# Side-chain requirements for a minibinder against a Nocardioides DUF402 protein

The surface considered here, on a DUF402 domain-containing protein from Nocardioides, spans several β-strands and their adjoining loops and presents a mixture of aromatic, polar and charged side chains. The binder that covers it is a miniprotein of 63 residues.

Target sequence: MSKWGGRAHWSFDGLLLGADAWGEWIGVRAGTVHERPGARFVSEVDTVTLAPRTGWYAATFHAPGLWASVYVDVATPPAWDGPVLRSVDLDLDVVRTAEGRVYVDDEDEFEEHRVALDYPADVVGAAREWCALVHEQVLAEAAPYDGHAQRWLAELARAHG

Starting binder sequence: GIKEAPVILFDENGNDIDAIISFYVGPNGSMAGYEVRSVETDENLTSYYDDSTADHIYKHLLR

Computed backbone of the complex, before any changes:
Amino acid sequence: MSKWGGRAHWSFDGLLLGADAWGEWIGVRAGTVHERPGARFVSEVDTVTLAPRTGWYAATFHAPGLWASVYVDVATPPAWDGPVLRSVDLDLDVVRTAEGRVYVDDEDEFEEHRVALDYPADVVGAAREWCALVHEQVLAEAAPYDGHAQRWLAELARAHG
Amino acid sequence: GIKEAPVILFDENGNDIDAIISFYVGPNGSMAGYEVRSVETDENLTSYYDDSTADHIYKHLLR
């Protein structure tokens, strides 16, 4: 069982579904418990996350029912630490809502943190570069944001339906 | 709009506290703010959370 950790030390179980030309795909079933010190939350809709072969992001695609259909976290490239997939969130997000609106979120938080935490110049550059590229790809509905993830959502549903 | 989700907090003794987190939705669908209240007592528990904790729950909200 593979695990994915997020910002604020959230931990939750995921299923490594497989890989394709874009990277590895991790499914999180509806009913999965997300835990951090002091709090627990249960997600109610299936998701799949692309841990890309290249790039400073992790892209999550939601089954129908959530307010967002695509939620891309700009982050250090995801890397396996044994059975745990780890990444450092760099604040910037690219979001597509269920209604189809696309925007970049938390730009002000990114600017505050990069100064306060003295982000290295190469980290700042990579975060901005990949945020901009992902933003353009999501807007244009370029692969894998063109419905490609539905195959992986279907695989997740079949695995434990 | 306002959206809500259940969440479990832990008191100083490690006991579960059933709570509801309520989100204030901004113009583009982003989180504009949040409030946390105990189910049993209606006590305001918002100070138990920080923004990053609320963001993760918000990411997974129902429509």

All structures and binding outcomes described here are computed, and none has been measured. Each step alters the best design so far, called the reference, and is judged against it.

## 1. Asp55 to Tyr

Changing binder Asp55 to Tyr, in the helix, is expected to hurt. Neither design can be placed reliably on the target, so contacts offer no explanation. The starting design remains the reference.

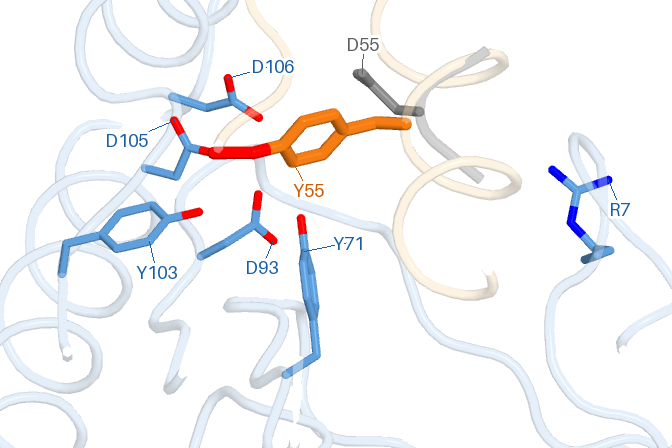
Asp55 to Tyr near target Tyr71, Asp93 and Asp106, with the old side chain gray, the new one orange and target residues blue. Each close-up shows one of several predicted models, with close polar atoms joined by dashes; only those that persist from model to model count as bonds in the text.

## 2. Thr53 to Asp

With Thr53 changed to Asp, also in the binder's helix, predicted affinity rises. The previously uncertain complex now has a defined arrangement, in which Asp53 forms a salt bridge with target Arg36 and rests against target Trp10, making a hydrogen bond to it. A carboxylate suits these two donors and plausibly anchors the helix. The change is carried forward.

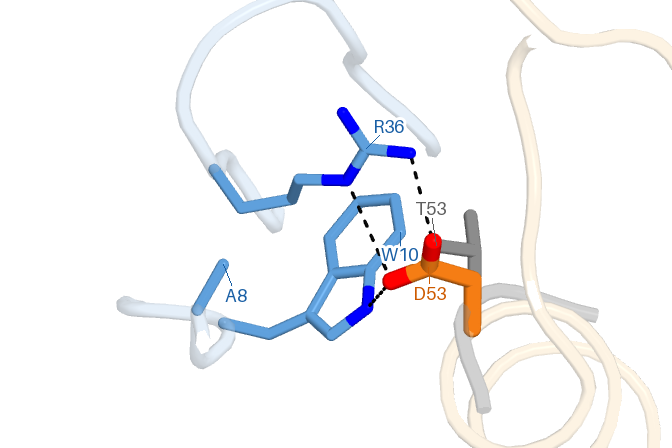
Thr53 to Asp, with target Ala8, Trp10 and Arg36.

## 3. Asp55 to His

The modelled interaction gets weaker when binder Asp55 changes to His. The aspartate lies near the like charge of target Asp106, whereas histidine only grazes target Tyr71, Asp105 and Asp106. Hydrogen bonds to target Trp67 and Thr60 disappear elsewhere, which may outweigh both the relief of repulsion and the new contacts with target Trp10, Arg36 and His62. The reference stands.

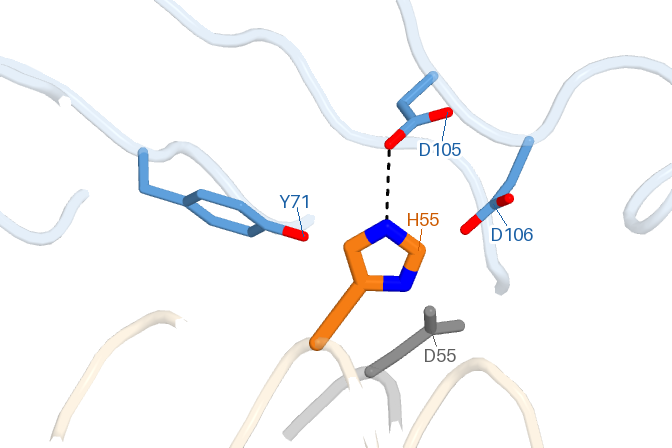
Asp55 to His, with target Tyr71, Asp105 and Asp106.

## 4. Asn28 to Ile

Predicted affinity falls on changing Asn28 to Ile in a binder loop. A backbone hydrogen bond to target Arg101 gives way to packing against target Tyr103, and among other shifts, binder Leu61 loses its backbone pairing with target Trp67. The hydrophobic contact apparently fails to compensate, and Asn28 stays.

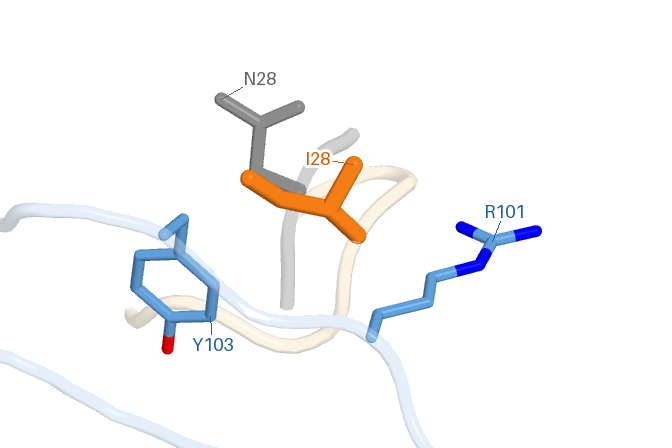
Asn28 to Ile beside target Arg101 and Tyr103.

## 5. Leu9 to Pro

Leu9 to Pro, in the binder's first strand, weakens the modelled interaction. Leucine lies against target Ala39, while proline merely brushes that residue and Gly38. The binder's tail also loses backbone bonds to target Gly65 and Trp67. Proline lacks an amide hydrogen and restricts the backbone, so it probably distorts the strand. Leucine is retained.

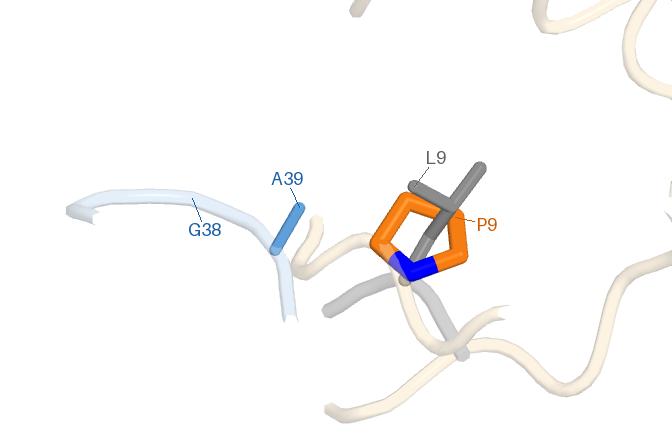
Leu9 to Pro beside target Gly38 and Ala39.

## 6. Leu61 to Ala

Changing Leu61 to Ala in the binder's C-terminal loop leaves predicted affinity about the same. Both residues form a main-chain hydrogen bond with target Trp67, which suggests that the backbone matters more here than the bulk of leucine. The reference is unchanged.

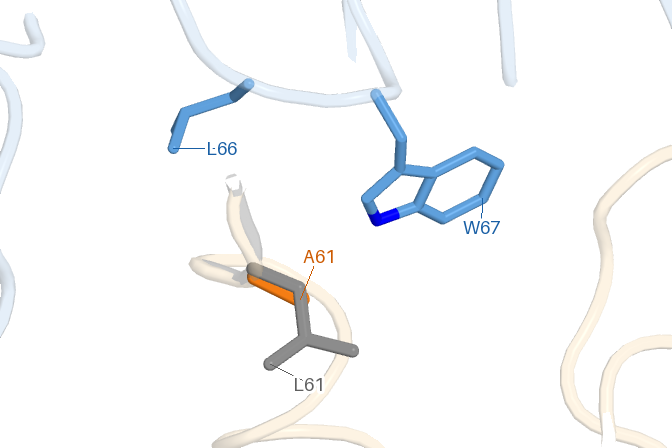
Leu61 to Ala, with target Leu66 and Trp67.

## 7. Tyr58 to Met and Leu62 to Gln

Together, Tyr58 to Met in the binder's helix and Leu62 to Gln in its tail are expected to hurt. In the reference, Tyr58 packs against target Trp67 and hydrogen bonds to it through the backbone, while Leu62 contacts target Glu44. The variant has no dependable placement, and the effects of the two changes cannot be separated here. Neither is kept.

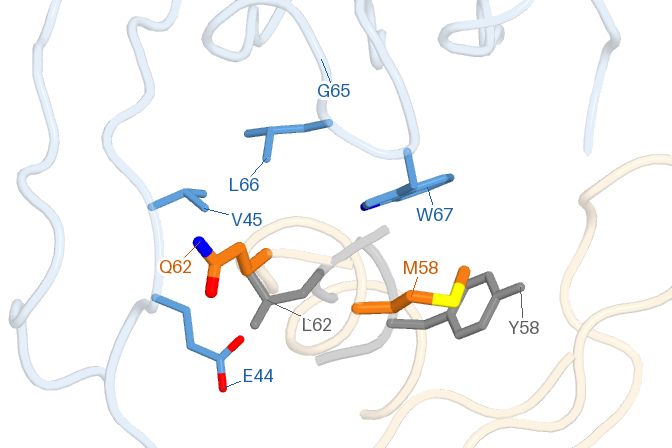
Tyr58 to Met and Leu62 to Gln, with target Glu44, Val45 and Gly65 to Trp67.

## 8. Ile8 to Val

Ile8 to Val, in the binder's first strand, makes little difference to the modelled interaction. Either residue pairs with the backbone of target Arg40 and packs against it. Both are β-branched and suit a strand, and the extra carbon of isoleucine appears dispensable. The reference keeps Ile8 at this step.

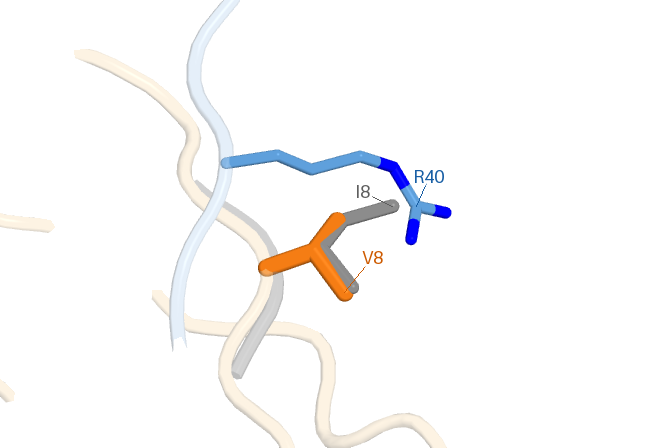
Ile8 to Val beside target Arg40.

## 9. Asn28 to Gln

Predicted affinity holds roughly steady when binder Asn28 changes to Gln. The backbone hydrogen bond to target Arg101 survives, so the loop seems to accommodate a longer polar amide more readily than the branched, hydrophobic isoleucine. The change is not adopted.

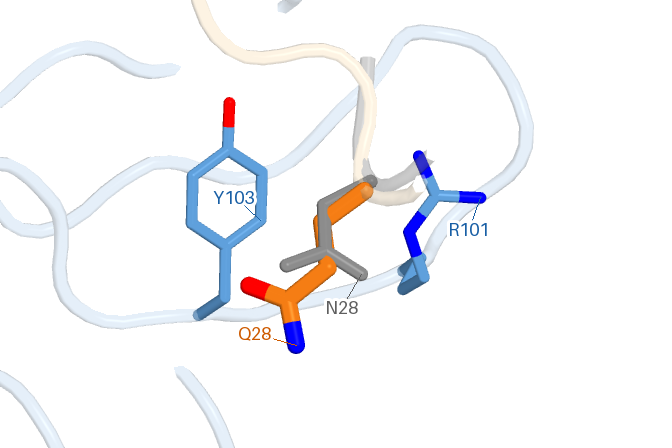
Asn28 to Gln, with target Arg101 and Tyr103.

## 10. Phe10 to Thr

The modelled interaction gets stronger with Phe10 changed to Thr in the binder's first strand. Threonine preserves the backbone pairing and packing with target Gly38 but gives up contact with target Ala39 and Arg40. The contacts do not explain the gain, although threonine's preference for strands may contribute. This design becomes the reference.

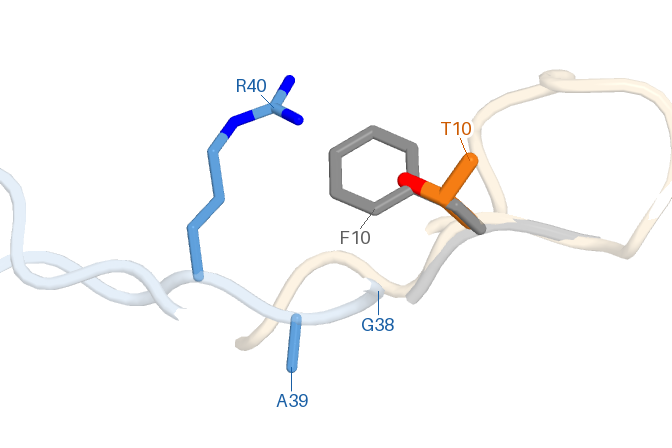
Phe10 to Thr alongside target Gly38, Ala39 and Arg40.

## 11. Asp53 to Ser

Changing binder Asp53 to Ser lowers predicted affinity. Serine still touches and hydrogen bonds to target Trp10 and Arg36, but it cannot form the salt bridge. Since both serine and threonine fare worse than aspartate, negative charge is probably what this position needs. Asp53 remains.

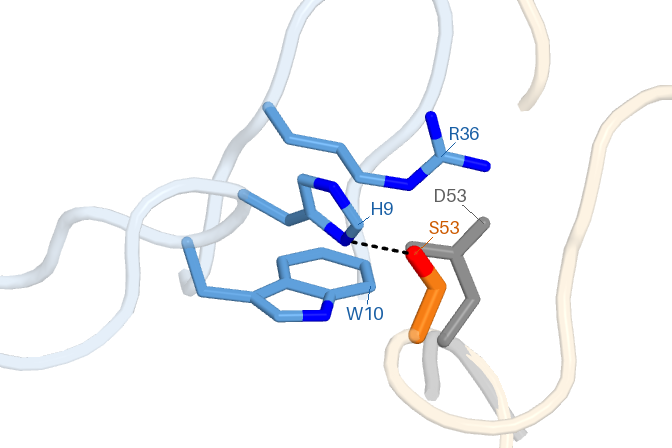
Asp53 to Ser, with target His9, Trp10 and Arg36.

## 12. Lys3 to Phe

Lys3 to Phe, early in the binder's first strand, is expected to hurt severely. Lysine only skims target Trp67, and phenylalanine finds no lasting partner, so local contacts cannot account for so large a loss. The effect may be indirect, since binder Tyr58, Leu61 and Arg63 lose hydrogen bonds to target Trp67 and Gly65 as new contacts form with target Glu44 and His62. The change is discarded.

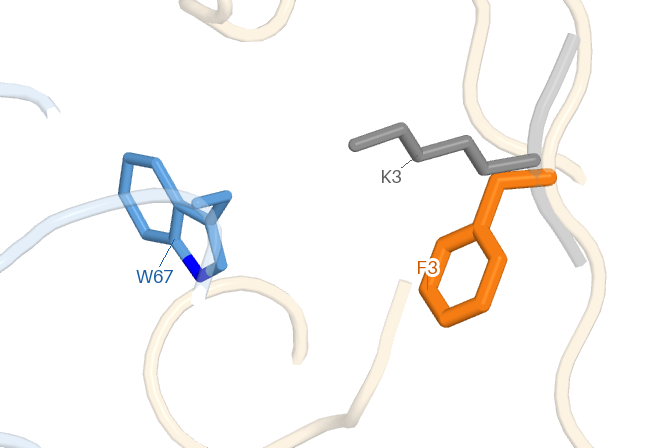
Lys3 to Phe, shown with target Trp67.

## 13. Ile8 to Val and Asp55 to Lys

Predicted affinity rises when the binder combines Ile8 to Val with Asp55 to Lys. Val8 retains the contacts with target Arg40, although neighbouring Leu9 leaves target Ala39. Where Asp55 faces the like charges of target Asp106 and Glu109, Lys55 forms salt bridges with target Asp93 and Asp106.

Because Val8 alone is neutral on an earlier reference, the charge reversal is the likelier cause. Tyrosine and histidine also remove the acid without benefit, which suggests that this patch rewards a full positive charge on a flexible side chain. Both changes are carried forward.

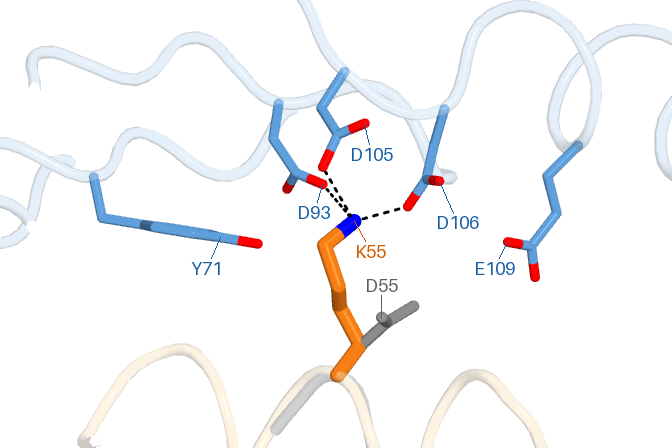
Asp55 to Lys among target Tyr71, Asp93, Asp105, Asp106 and Glu109.

## 14. Leu61 to Val

On changing binder Leu61 to Val, the modelled interaction gets weaker. The main-chain bond with target Trp67 is replaced by packing against target Phe41 and Glu44, and binder Tyr58 and Lys59 lose hydrogen bonds to target Trp67 and Thr60, respectively. As alanine is tolerated, the likely difficulty is β-branching, which may alter the course of the tail. Leu61 stays.

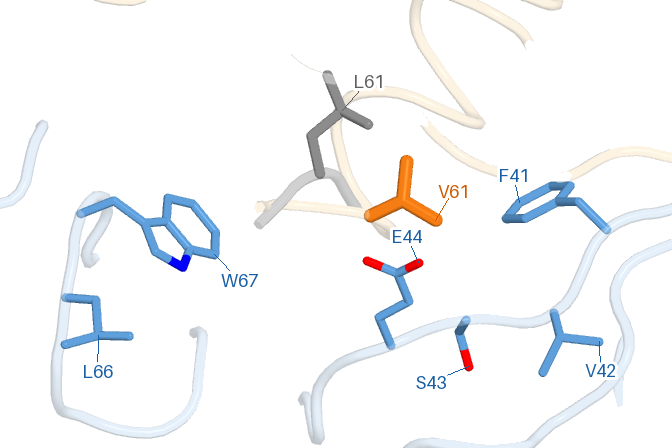
Leu61 to Val, with target Phe41, Glu44 and Trp67.

## 15. Leu62 to Gln

Made alone, binder Leu62 to Gln causes predicted affinity to fall sharply. Glutamine keeps the packing against target Glu44 and even adds a hydrogen bond, so the contacts leave the loss unexplained. One possibility is that partly burying an amide costs more than the bond returns. This change could also have contributed to the outcome of step 7, and it is again set aside.

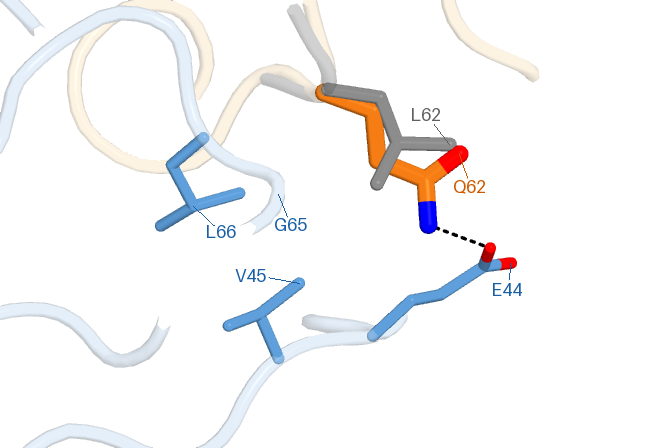
Leu62 to Gln among target Glu44, Val45, Gly65 and Leu66.

## 16. Ser30 to Leu

Ser30 to Leu, in a binder loop, makes the modelled interaction much weaker. Serine touches only target Tyr103, whereas leucine also reaches target Trp67, Val95 and Asp105. However, binder Lys55 loses its salt bridge to target Asp93, and the tail exchanges its backbone bonds with target Gly65 and Trp67 for contacts around target Glu44. The larger side chain probably crowds the site, and serine is retained.

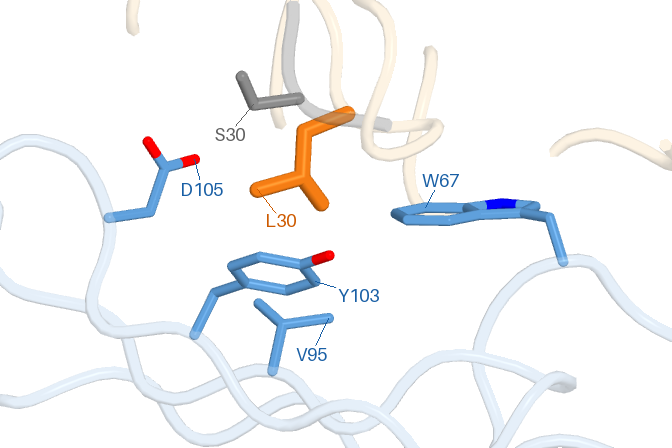
Ser30 to Leu, with target Trp67, Val95, Tyr103 and Asp105.

## 17. Tyr49 to Leu

Changing Tyr49 to Leu, in the loop before the binder's helix, is expected to help. Tyrosine rests on target Ala39, while leucine makes only glancing contact with target Arg36 and Ala39. Binder Leu9 regains its packing against Ala39, so the smaller residue may leave room for the first strand to settle. The change is kept.

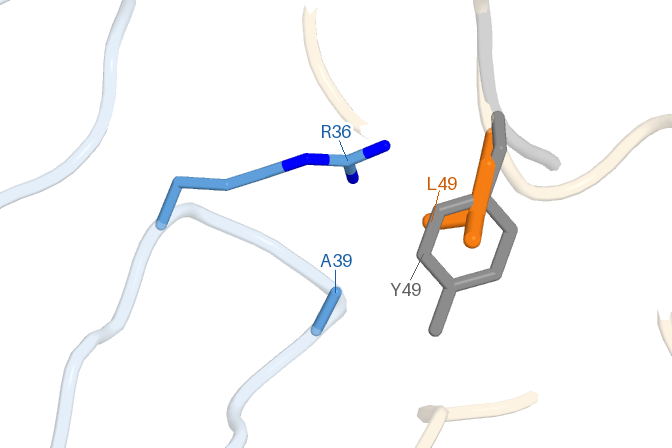
Tyr49 to Leu near target Arg36 and Ala39.

## The resulting design and the preferences of the target

The design from step 17 is the best of the series, carrying Ile8 to Val, Phe10 to Thr, Tyr49 to Leu, Thr53 to Asp and Asp55 to Lys. Its predicted binding is far better than that of the start, and its interface is modelled with confidence.

Final binder sequence: GIKEAPVVLTDENGNDIDAIISFYVGPNGSMAGYEVRSVETDENLTSYLDDSDAKHIYKHLLR

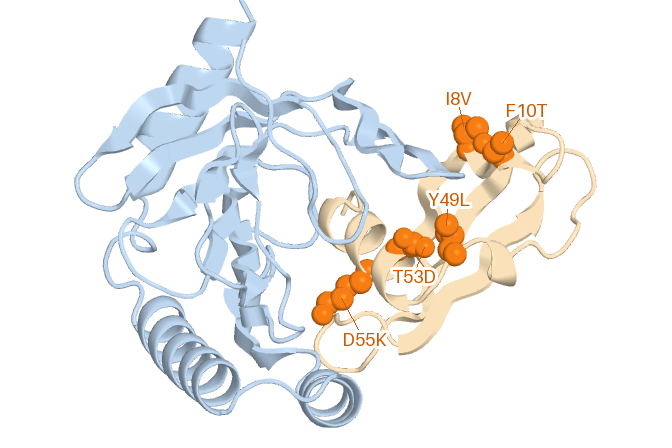
The whole final complex, with the target pale blue, the binder pale orange and side chains that differ from the start as orange spheres.

The predictions favor a helix with complementary charges: an aspartate at binder position 53 for target Arg36 and Trp10, and a lysine at 55 for target Asp93 and Asp106. Binder His56, Ile57 and His60 together cover target Trp10, Phe12, His34 and Phe41, while Tyr58 meets target Trp67 and Lys59 pairs with target Asp73, although none of these five is varied alone.

Backbone hydrogen bonds support the rest of the modelled interface. Binder positions 8 and 10 pair with target Arg40 and Gly38 and suit β-branched residues, while positions 61 and 63 pair with target Trp67 and Gly65. Loss of the bond at 61 recurs among variants with lower predicted affinity. Elsewhere in the binder, the predictions favor lysine at 3, a polar amide at 28, a small residue at 30 and leucine at 9, 49 and 62. They disfavor phenylalanine at 3, proline at 9, larger hydrophobic residues at 28 and 30, neutral side chains at 53 and 55, valine at 61 and glutamine at 62, even where such a change adds local contacts.